# Side-chain replacements in a nanobody against an EF-Tu family GTPase

The nanobody covered a surface of β-strands and adjoining loops on an EF-Tu/IF-2/RF-3 family GTPase from Gammaproteobacteria, where exposed hydrophobic side chains lay among acidic and basic ones. All structures and effects on binding were computed, not measured, and reflect a prediction model's assessment of the interface.

Target sequence: PERVIDKPFLLPIEDVFSISGRGTVVTGRVERGIIKVGEEVEIVGIKETQKSTCTGVEMFRKLLDEGRAGENVGVLLRGIKREEIERGQVLAKPGTIKPHTKFESEVYI

Starting nanobody: DVQLQESGGGLVQAGGSLRLSCAASGSILSFLSVGWWRQAPGKEREFVARINILGIIELADSVKGRFTISIDSAENTLALQMNRLKPEDTAVYYCFAYGRSDYWGQGTQVTVSS

Backbone model:
Amino acid sequence: PERVIDKPFLLPIEDVFSISGRGTVVTGRVERGIIKVGEEVEIVGIKETQKSTCTGVEMFRKLLDEGRAGENVGVLLRGIKREEIERGQVLAKPGTIKPHTKFESEVYI
Amino acid sequence: DVQLQESGGGLVQAGGSLRLSCAASGSILSFLSVGWWRQAPGKEREFVARINILGIIELADSVKGRFTISIDSAENTLALQMNRLKPEDTAVYYCFAYGRSDYWGQGTQVTVSS
Repeated sequence: PERVIDKPFLLPIEDVFSISGRGTVVTGRVERGIIKVGEEVEIVGIKETQKSTCTGVEMFRKLLDEGRAGENVGVLLRGIKREEIERGQVLAKPGTIKPHTKFESEVYI
Repeated sequence: DVQLQESGGGLVQAGGSLRLSCAASGSILSFLSVGWWRQAPGKEREFVARINILGIIELADSVKGRFTISIDSAENTLALQMNRLKPEDTAVYYCFAYGRSDYWGQGTQVTVSS
């Protein structure tokens, strides 16, 4: 059986911060998979999907090489402004989550 | 199952100090945020202080300059140092942690006499 940590990375975003000297950081619990420093991620949901790179993983000021399923972490993102991300979006392994926009969902339901 | 236990409350004269502690059954450093809320008689529970997983500290305006929040990783405790206490600080103080869900302690009474 496939373990949660073996599934594609997914982190539902709980908060977003712009931190002097560190840039844009999202926080949340890794729901599945692993995120490693240097890996590309997609920011999915609510808005058009954006791409970024994980430049750091942080747990209470400790810099880590990765974040694993079940852990609460901060994920530092390259080249994304705080205003371009919001709670309710997810970080995901590229190509593994297809967004259903809120506009499209409300039209049918 | 996460349990939070406060200690350090009591009676103190105005101008005095108290240090509250909160012990957690799991690692205090594993939450998205940890902090303190308080509830005075006849009032709603209100935010006092928190520190999040990124090390960002937030204090309520009414306690800035008087209260300090910190984590003792060796003791696995969250602390609230309360200085220059006022009668208005009288309340039950609750330890709070946010991770998968909200976790609250049972509260510790702080009474500041004039």

Residues are numbered sequentially along each chain, not by an antibody scheme. In the binder's CDR2 loop, Ile53 lay against target Thr27, Met59, Phe60, Asn72 and Val73, while binder Leu54 and Ile56 covered target Phe17 and Ile19. Binder Leu29, Ile51 and Ile71 also gathered around target Phe60. CDR1 met target Asn72, and CDR3 approached target Glu14 and Arg29. Each variant was made from, and compared with, the best design up to that point, called the baseline.

## Isoleucine 53 to leucine and glycine 99 to arginine

Changing isoleucine 53 to leucine and glycine 99 to arginine lowered predicted affinity sharply. Ile53 had combined its packing with a backbone hydrogen bond to target Phe60, whereas Gly99 in CDR3 had only grazed target Asn72. The variant could not be placed reliably and was dropped. Altered branching at 53 or added bulk and charge at 99 could have been responsible.

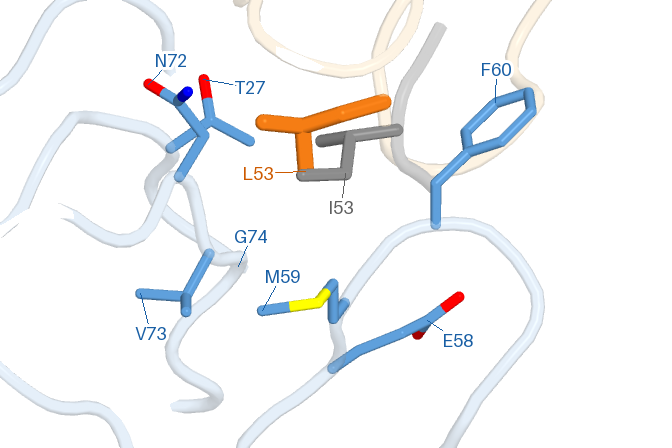
Isoleucine 53 to leucine, with the old side chain in gray, the new one in orange, and target residues including Met59, Phe60 and Val73 in blue. Dashes in these pictures mark polar contacts in a single prediction; some don't hold up in repeat predictions, and the text doesn't count them.

## Glycine 55 to aspartate and tyrosine 98 to lysine

Predicted affinity rose with glycine 55 to aspartate and tyrosine 98 to lysine. In CDR2, Asp55 turned a marginal contact with target Arg61 into packing and a salt bridge. In CDR3, Lys98 gave up the tyrosine's hydrogen bond to target Glu14 and only brushed that residue. Each replacement put a charge near an opposite one, so either could have contributed, and both entered the baseline.

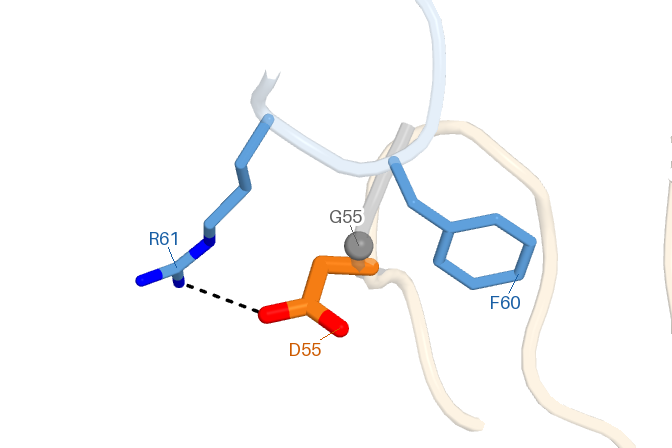
Glycine 55 to aspartate, beside target Phe60 and Arg61.

## Isoleucine 28 to threonine

Isoleucine 28 to threonine was predicted to be very harmful and was not kept. This CDR1 residue had scarcely reached target Phe60, so its contacts did not explain why the variant lacked a dependable binding mode. The isoleucine may have supported the shape of its own loop.

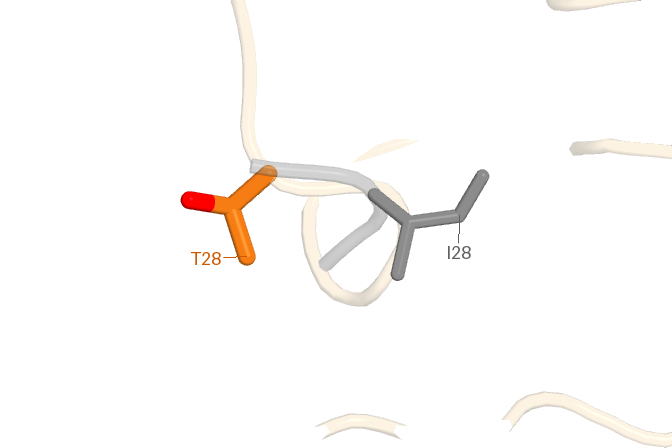
Isoleucine 28 to threonine, overlaid on the earlier design's pose, with no target residue close enough to be drawn.

## Leucine 32 to isoleucine

With leucine 32 changed to isoleucine, predicted affinity fell. Both side chains rested against target Glu14, Thr27, Gly28 and Asn72, so no lost contact accounted for the drop. Isoleucine branches closer to the backbone and perhaps fitted this CDR1 site less comfortably. Leucine stayed.

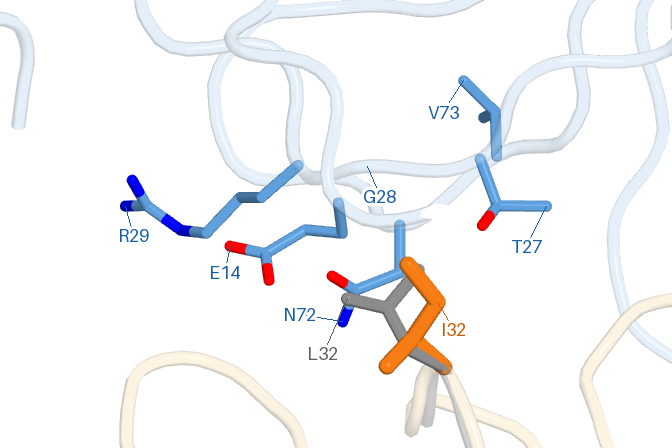
Leucine 32 to isoleucine, with target Glu14, Thr27, Gly28 and Asn72.

## Leucine 32 to phenylalanine and leucine 54 to glycine

Leucine 32 to phenylalanine, paired with leucine 54 to glycine, caused a large fall in predicted affinity. Leu54 had spanned target Phe17, Ile19, Val25, Thr27 and Glu58, which glycine has no side chain to cover, and a ring at 32 may have crowded the target strand at Gly28. The discarded variant gave no trustworthy complex, and the two effects could not be separated.

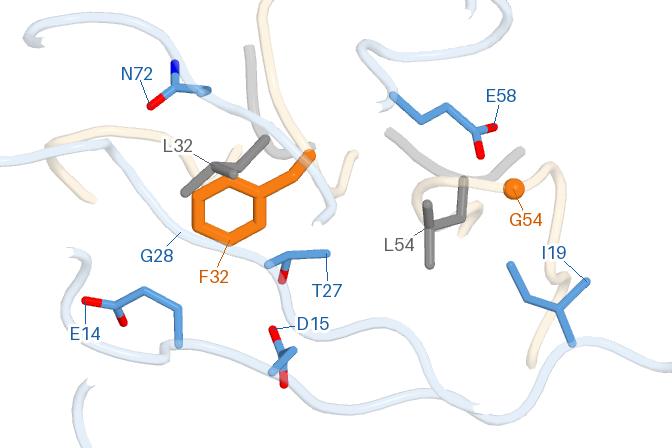
Leucine 32 to phenylalanine and leucine 54 to glycine, with target Ile19, Thr27, Gly28, Glu58 and Asn72.

## Glycine 99 to valine

Glycine 99 to valine was predicted to be helpful and joined the baseline. Like glycine, valine made only glancing contact with target Asn72, and binder Asp55 lost its packing against target Arg61 while keeping the salt bridge. The contacts thus offered no explanation, although valine permits fewer backbone conformations and may have steadied CDR3.

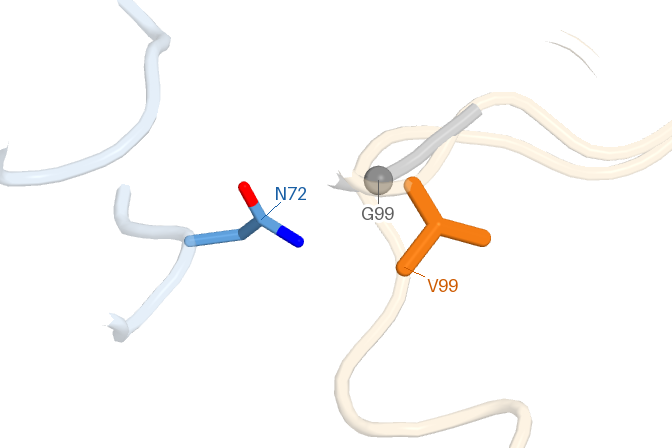
Glycine 99 to valine, near target Asn72.

## Leucine 54 to tyrosine

Predicted affinity fell steeply on changing leucine 54 to tyrosine. Leucine had fitted against the strand surface around target Ile19, Val25 and Thr27, but with tyrosine the binder's position became uncertain. A long, rigid ring with a polar tip was probably hard to accommodate there, and Leu54 was retained.

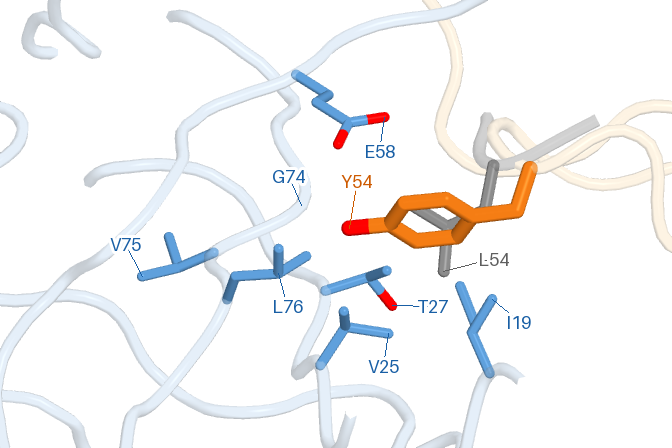
Leucine 54 to tyrosine, with target Ile19, Val25, Thr27, Glu58 and Leu76.

## Leucine 29 to methionine

Leucine 29 to methionine was predicted to be harmless. The longer, flexible side chain preserved this CDR1 contact with target Phe60 and also reached target Arg61, against which binder Asp55 packed again. The extra contacts brought no evident advantage, and the baseline kept leucine.

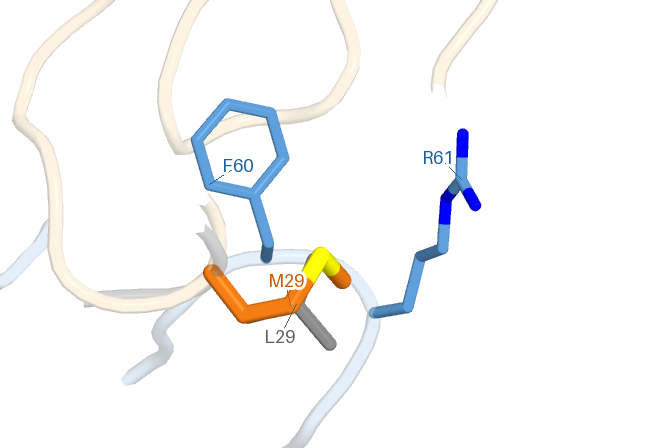
Leucine 29 to methionine, beside target Phe60 and Arg61.

## Leucine 32 to aspartate

Changing leucine 32 to aspartate was predicted to do severe harm. Leucine had covered target Thr27, Gly28 and Asn72, whereas the variant had no well-defined placement and was set aside. Partly burying a carboxylate is costly, and the nearby target Glu14 may have added repulsion.

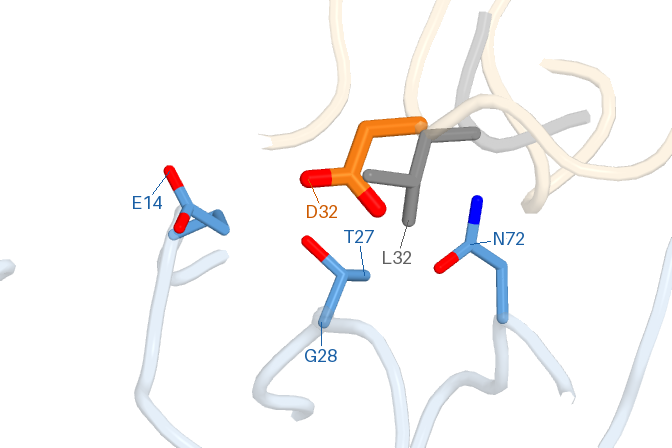
Leucine 32 to aspartate, with target Glu14, Thr27, Gly28 and Asn72.

## Isoleucine 53 to glutamate

A large fall in predicted affinity followed the change of isoleucine 53 to glutamate. Ile53 had nestled among target Met59, Phe60 and Val73, nonpolar neighbors that would probably do little to compensate a charge removed from water. No convincing complex emerged, and the baseline stood.

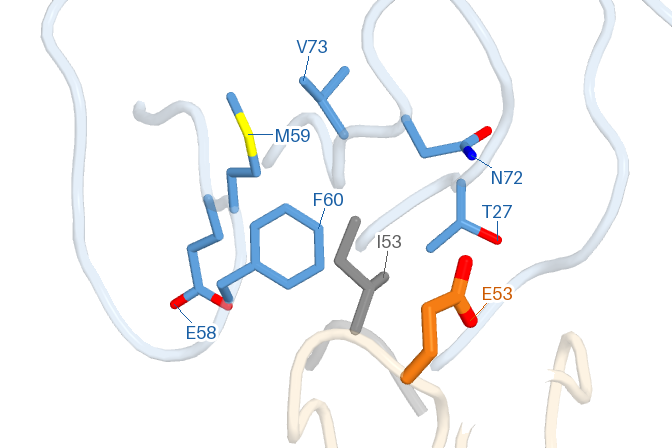
Isoleucine 53 to glutamate, among target Thr27, Met59, Phe60 and Val73.

## Isoleucine 51 to tyrosine and leucine 54 to valine

Together, isoleucine 51 to tyrosine and leucine 54 to valine left predicted affinity about level. Tyr51 still lay against target Phe60, and Val54 kept the leucine's partners except target Glu58. Binder Asn52 gained packing with target Phe17, while binder Asp55 traded its salt bridge for a hydrogen bond to the backbone of target Arg61 and contact with target Phe60. Gains and losses may have balanced, and neither replacement was adopted.

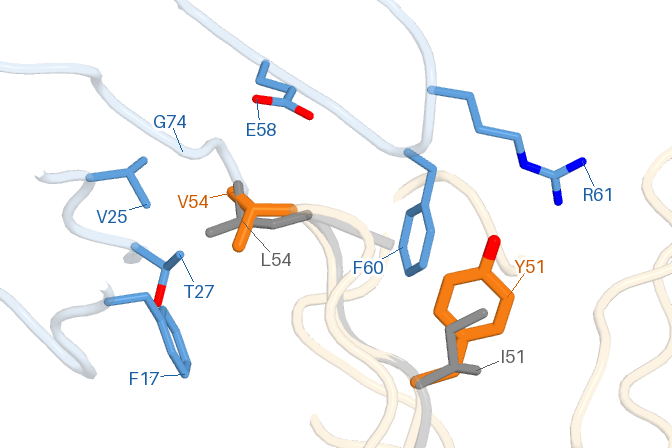
Isoleucine 51 to tyrosine and leucine 54 to valine, with target Phe17, Val25, Thr27, Phe60 and Arg61.

## Phenylalanine 31 to tyrosine

Phenylalanine 31 to tyrosine made little difference to predicted affinity and was not carried forward. Either ring only skimmed target Phe60 and Asn72, suggesting that the added hydroxyl in CDR1 had little to engage or disturb.

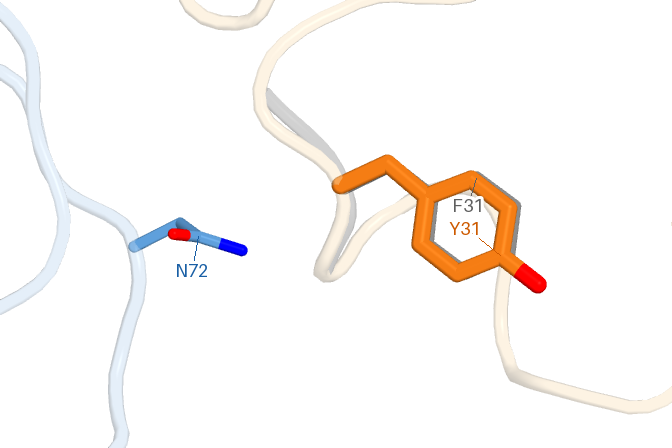
Phenylalanine 31 to tyrosine, near target Asn72.

## Aspartate 55 to phenylalanine

Aspartate 55 to phenylalanine was predicted to be strongly harmful. The ring lay against target Phe60 and Arg61, but the salt bridge to Arg61 was gone, and binder Lys98 now sat near the similarly charged target Arg87. Added hydrophobic contact apparently could not make up for poorer charge pairing, and aspartate remained.

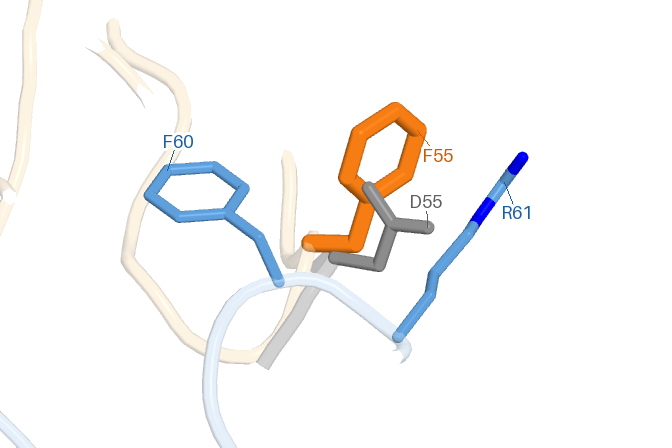
Aspartate 55 to phenylalanine, beside target Phe60 and Arg61.

## Leucine 32 to isoleucine in the Val99 background

When leucine 32 to isoleucine was repeated on the baseline carrying Val99, predicted affinity fell by a wide margin. Both isomers contacted target Thr27, Gly28 and Asn72, again leaving the loss unexplained. The repeated result suggested that shape mattered here as well as hydrophobicity, and leucine was kept.

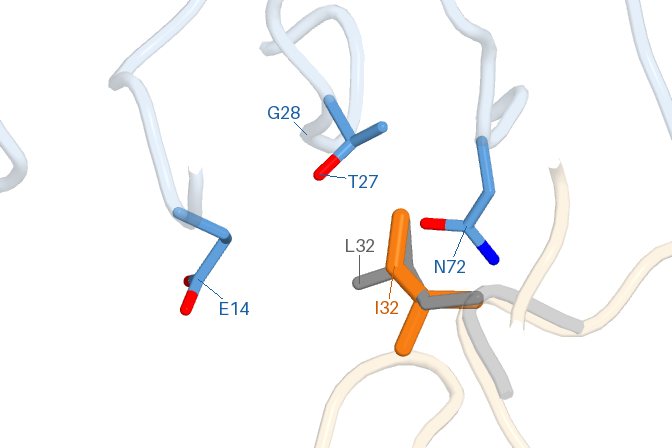
Leucine 32 to isoleucine, alongside target Glu14, Thr27, Gly28 and Asn72.

## Isoleucine 53 to aspartate

Isoleucine 53 to aspartate greatly reduced predicted affinity and was rejected. The packing around target Met59, Phe60 and Val73 gave way to an unreliable arrangement. Since acids of both lengths fared badly, charge in this largely nonpolar site was the likely common problem.

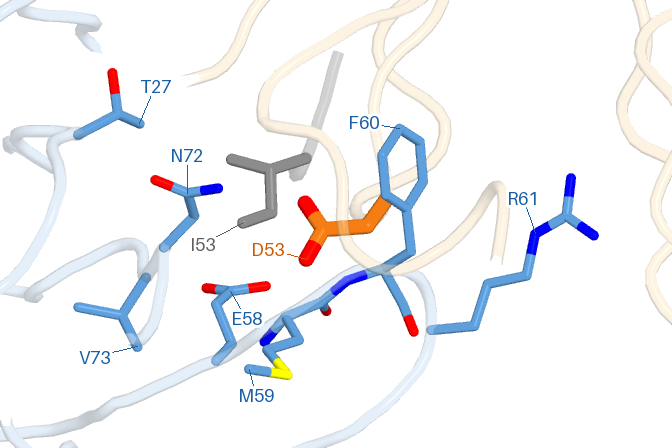
Isoleucine 53 to aspartate, overlaid on the earlier design's pose, with target Thr27, Met59, Phe60 and Val73.

## Isoleucine 51 to valine

Predicted affinity held roughly steady when isoleucine 51 was shortened to valine. The smaller side chain nearly lost touch with target Phe60, implying that this particular contact contributed little. The baseline was unchanged.

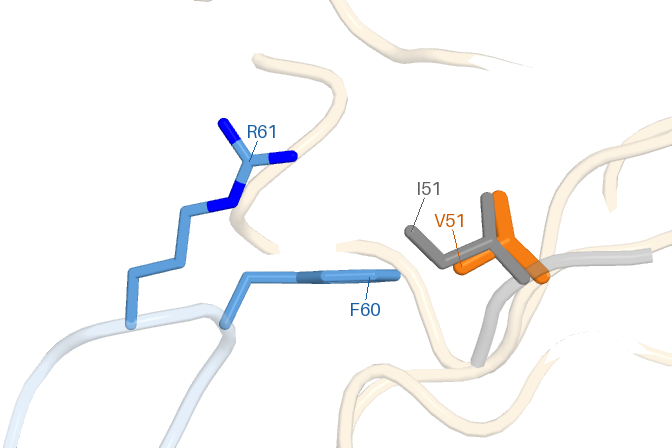
Isoleucine 51 to valine, near target Phe60 and Arg61.

## Leucine 32 to glycine and leucine 54 to alanine

The combination of leucine 32 to glycine and leucine 54 to alanine was predicted to be highly harmful. It cut back the side chains covering target Gly28 and Asn72 on one side and target Phe17, Ile19 and Val25 on the other, and the binder found no clear orientation. Lost packing was the probable cause, though neither replacement was tested alone. Both leucines stayed.

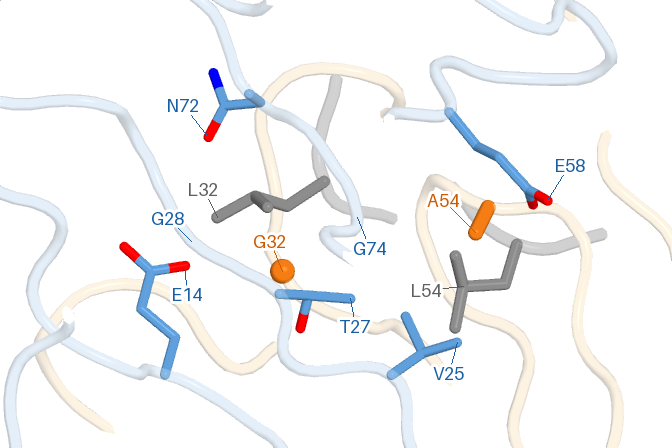
Leucine 32 to glycine and leucine 54 to alanine, with target Val25, Thr27, Gly28, Glu58 and Asn72.

## Asparagine 52 to valine

Asparagine 52 to valine raised predicted affinity and was adopted. The polar asparagine in CDR2 had hardly reached target Phe17 and Phe60, whereas valine settled against the Phe17 ring. Binder Arg50 gained a salt bridge to target Asp15, and binder Asp55 and Lys98 packed against target Arg61 and Glu14, respectively.

In exchange, binder Ile53 lost its contact with target Thr27 and its backbone hydrogen bond to target Phe60, and binder Leu54 parted from target Phe17. The benefit may have come from this wider adjustment as well as from the new nonpolar contact.

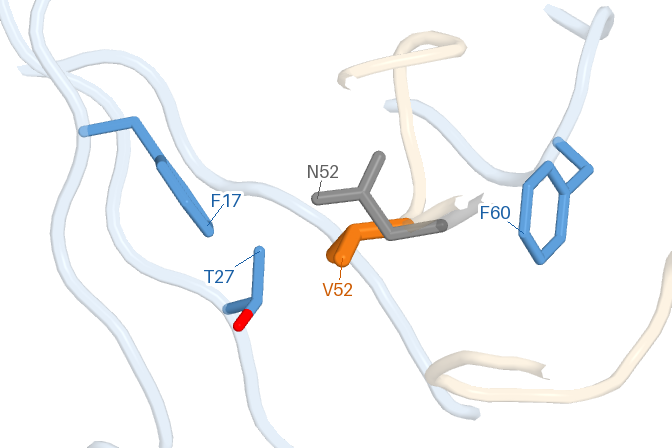
Asparagine 52 to valine, with target Phe17, Thr27 and Phe60.

## The resulting design

The best design combined glycine 55 to aspartate, tyrosine 98 to lysine, glycine 99 to valine and asparagine 52 to valine. Its predicted affinity was far above that of the starting nanobody, and its interface was modelled with confidence.

Final nanobody: DVQLQESGGGLVQAGGSLRLSCAASGSILSFLSVGWWRQAPGKEREFVARIVILDIIELADSVKGRFTISIDSAENTLALQMNRLKPEDTAVYYCFAKVRSDYWGQGTQVTVSS

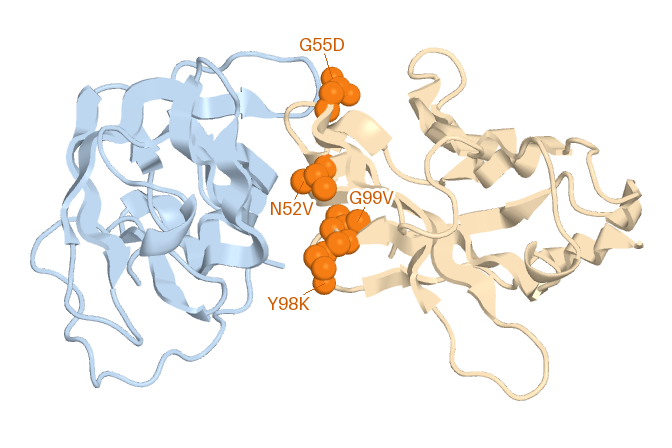
The whole final complex, with the target in pale blue, the binder in pale orange and the side chains that differ from the start as orange spheres.

## What the predictions favored on this target

The predictions favored a closely fitted aliphatic core, with binder Leu32 over target Thr27 and Gly28, binder Ile53 against target Met59, Phe60 and Val73, and binder Leu54 on target Ile19 and Val25. Valine at binder position 52 extended this core onto target Phe17. Position 32 preferred leucine even to its isomer, while position 54 accepted valine, at least alongside Tyr51.

Around the core, the favored design matched charges, pairing binder Asp55 with target Arg61, binder Arg50 with target Asp15 and binder Lys98 with target Glu14, all as salt bridges in the final model. Of these, only position 55 was probed on its own. Binder Ile28 and Val99 were preferred to threonine and glycine, respectively, despite minimal contact, possibly for reasons of loop shape. Binder positions 29, 31 and 51 tolerated conservative replacements without gain.

The predictions argued against acids at binder positions 32 and 53, tyrosine at 54, stripping back 32 and 54 together, and exchanging the acid at 55 for a hydrophobic ring. Overall, they favored medium-sized nonpolar side chains at the center of this site and complementary charges at its edge.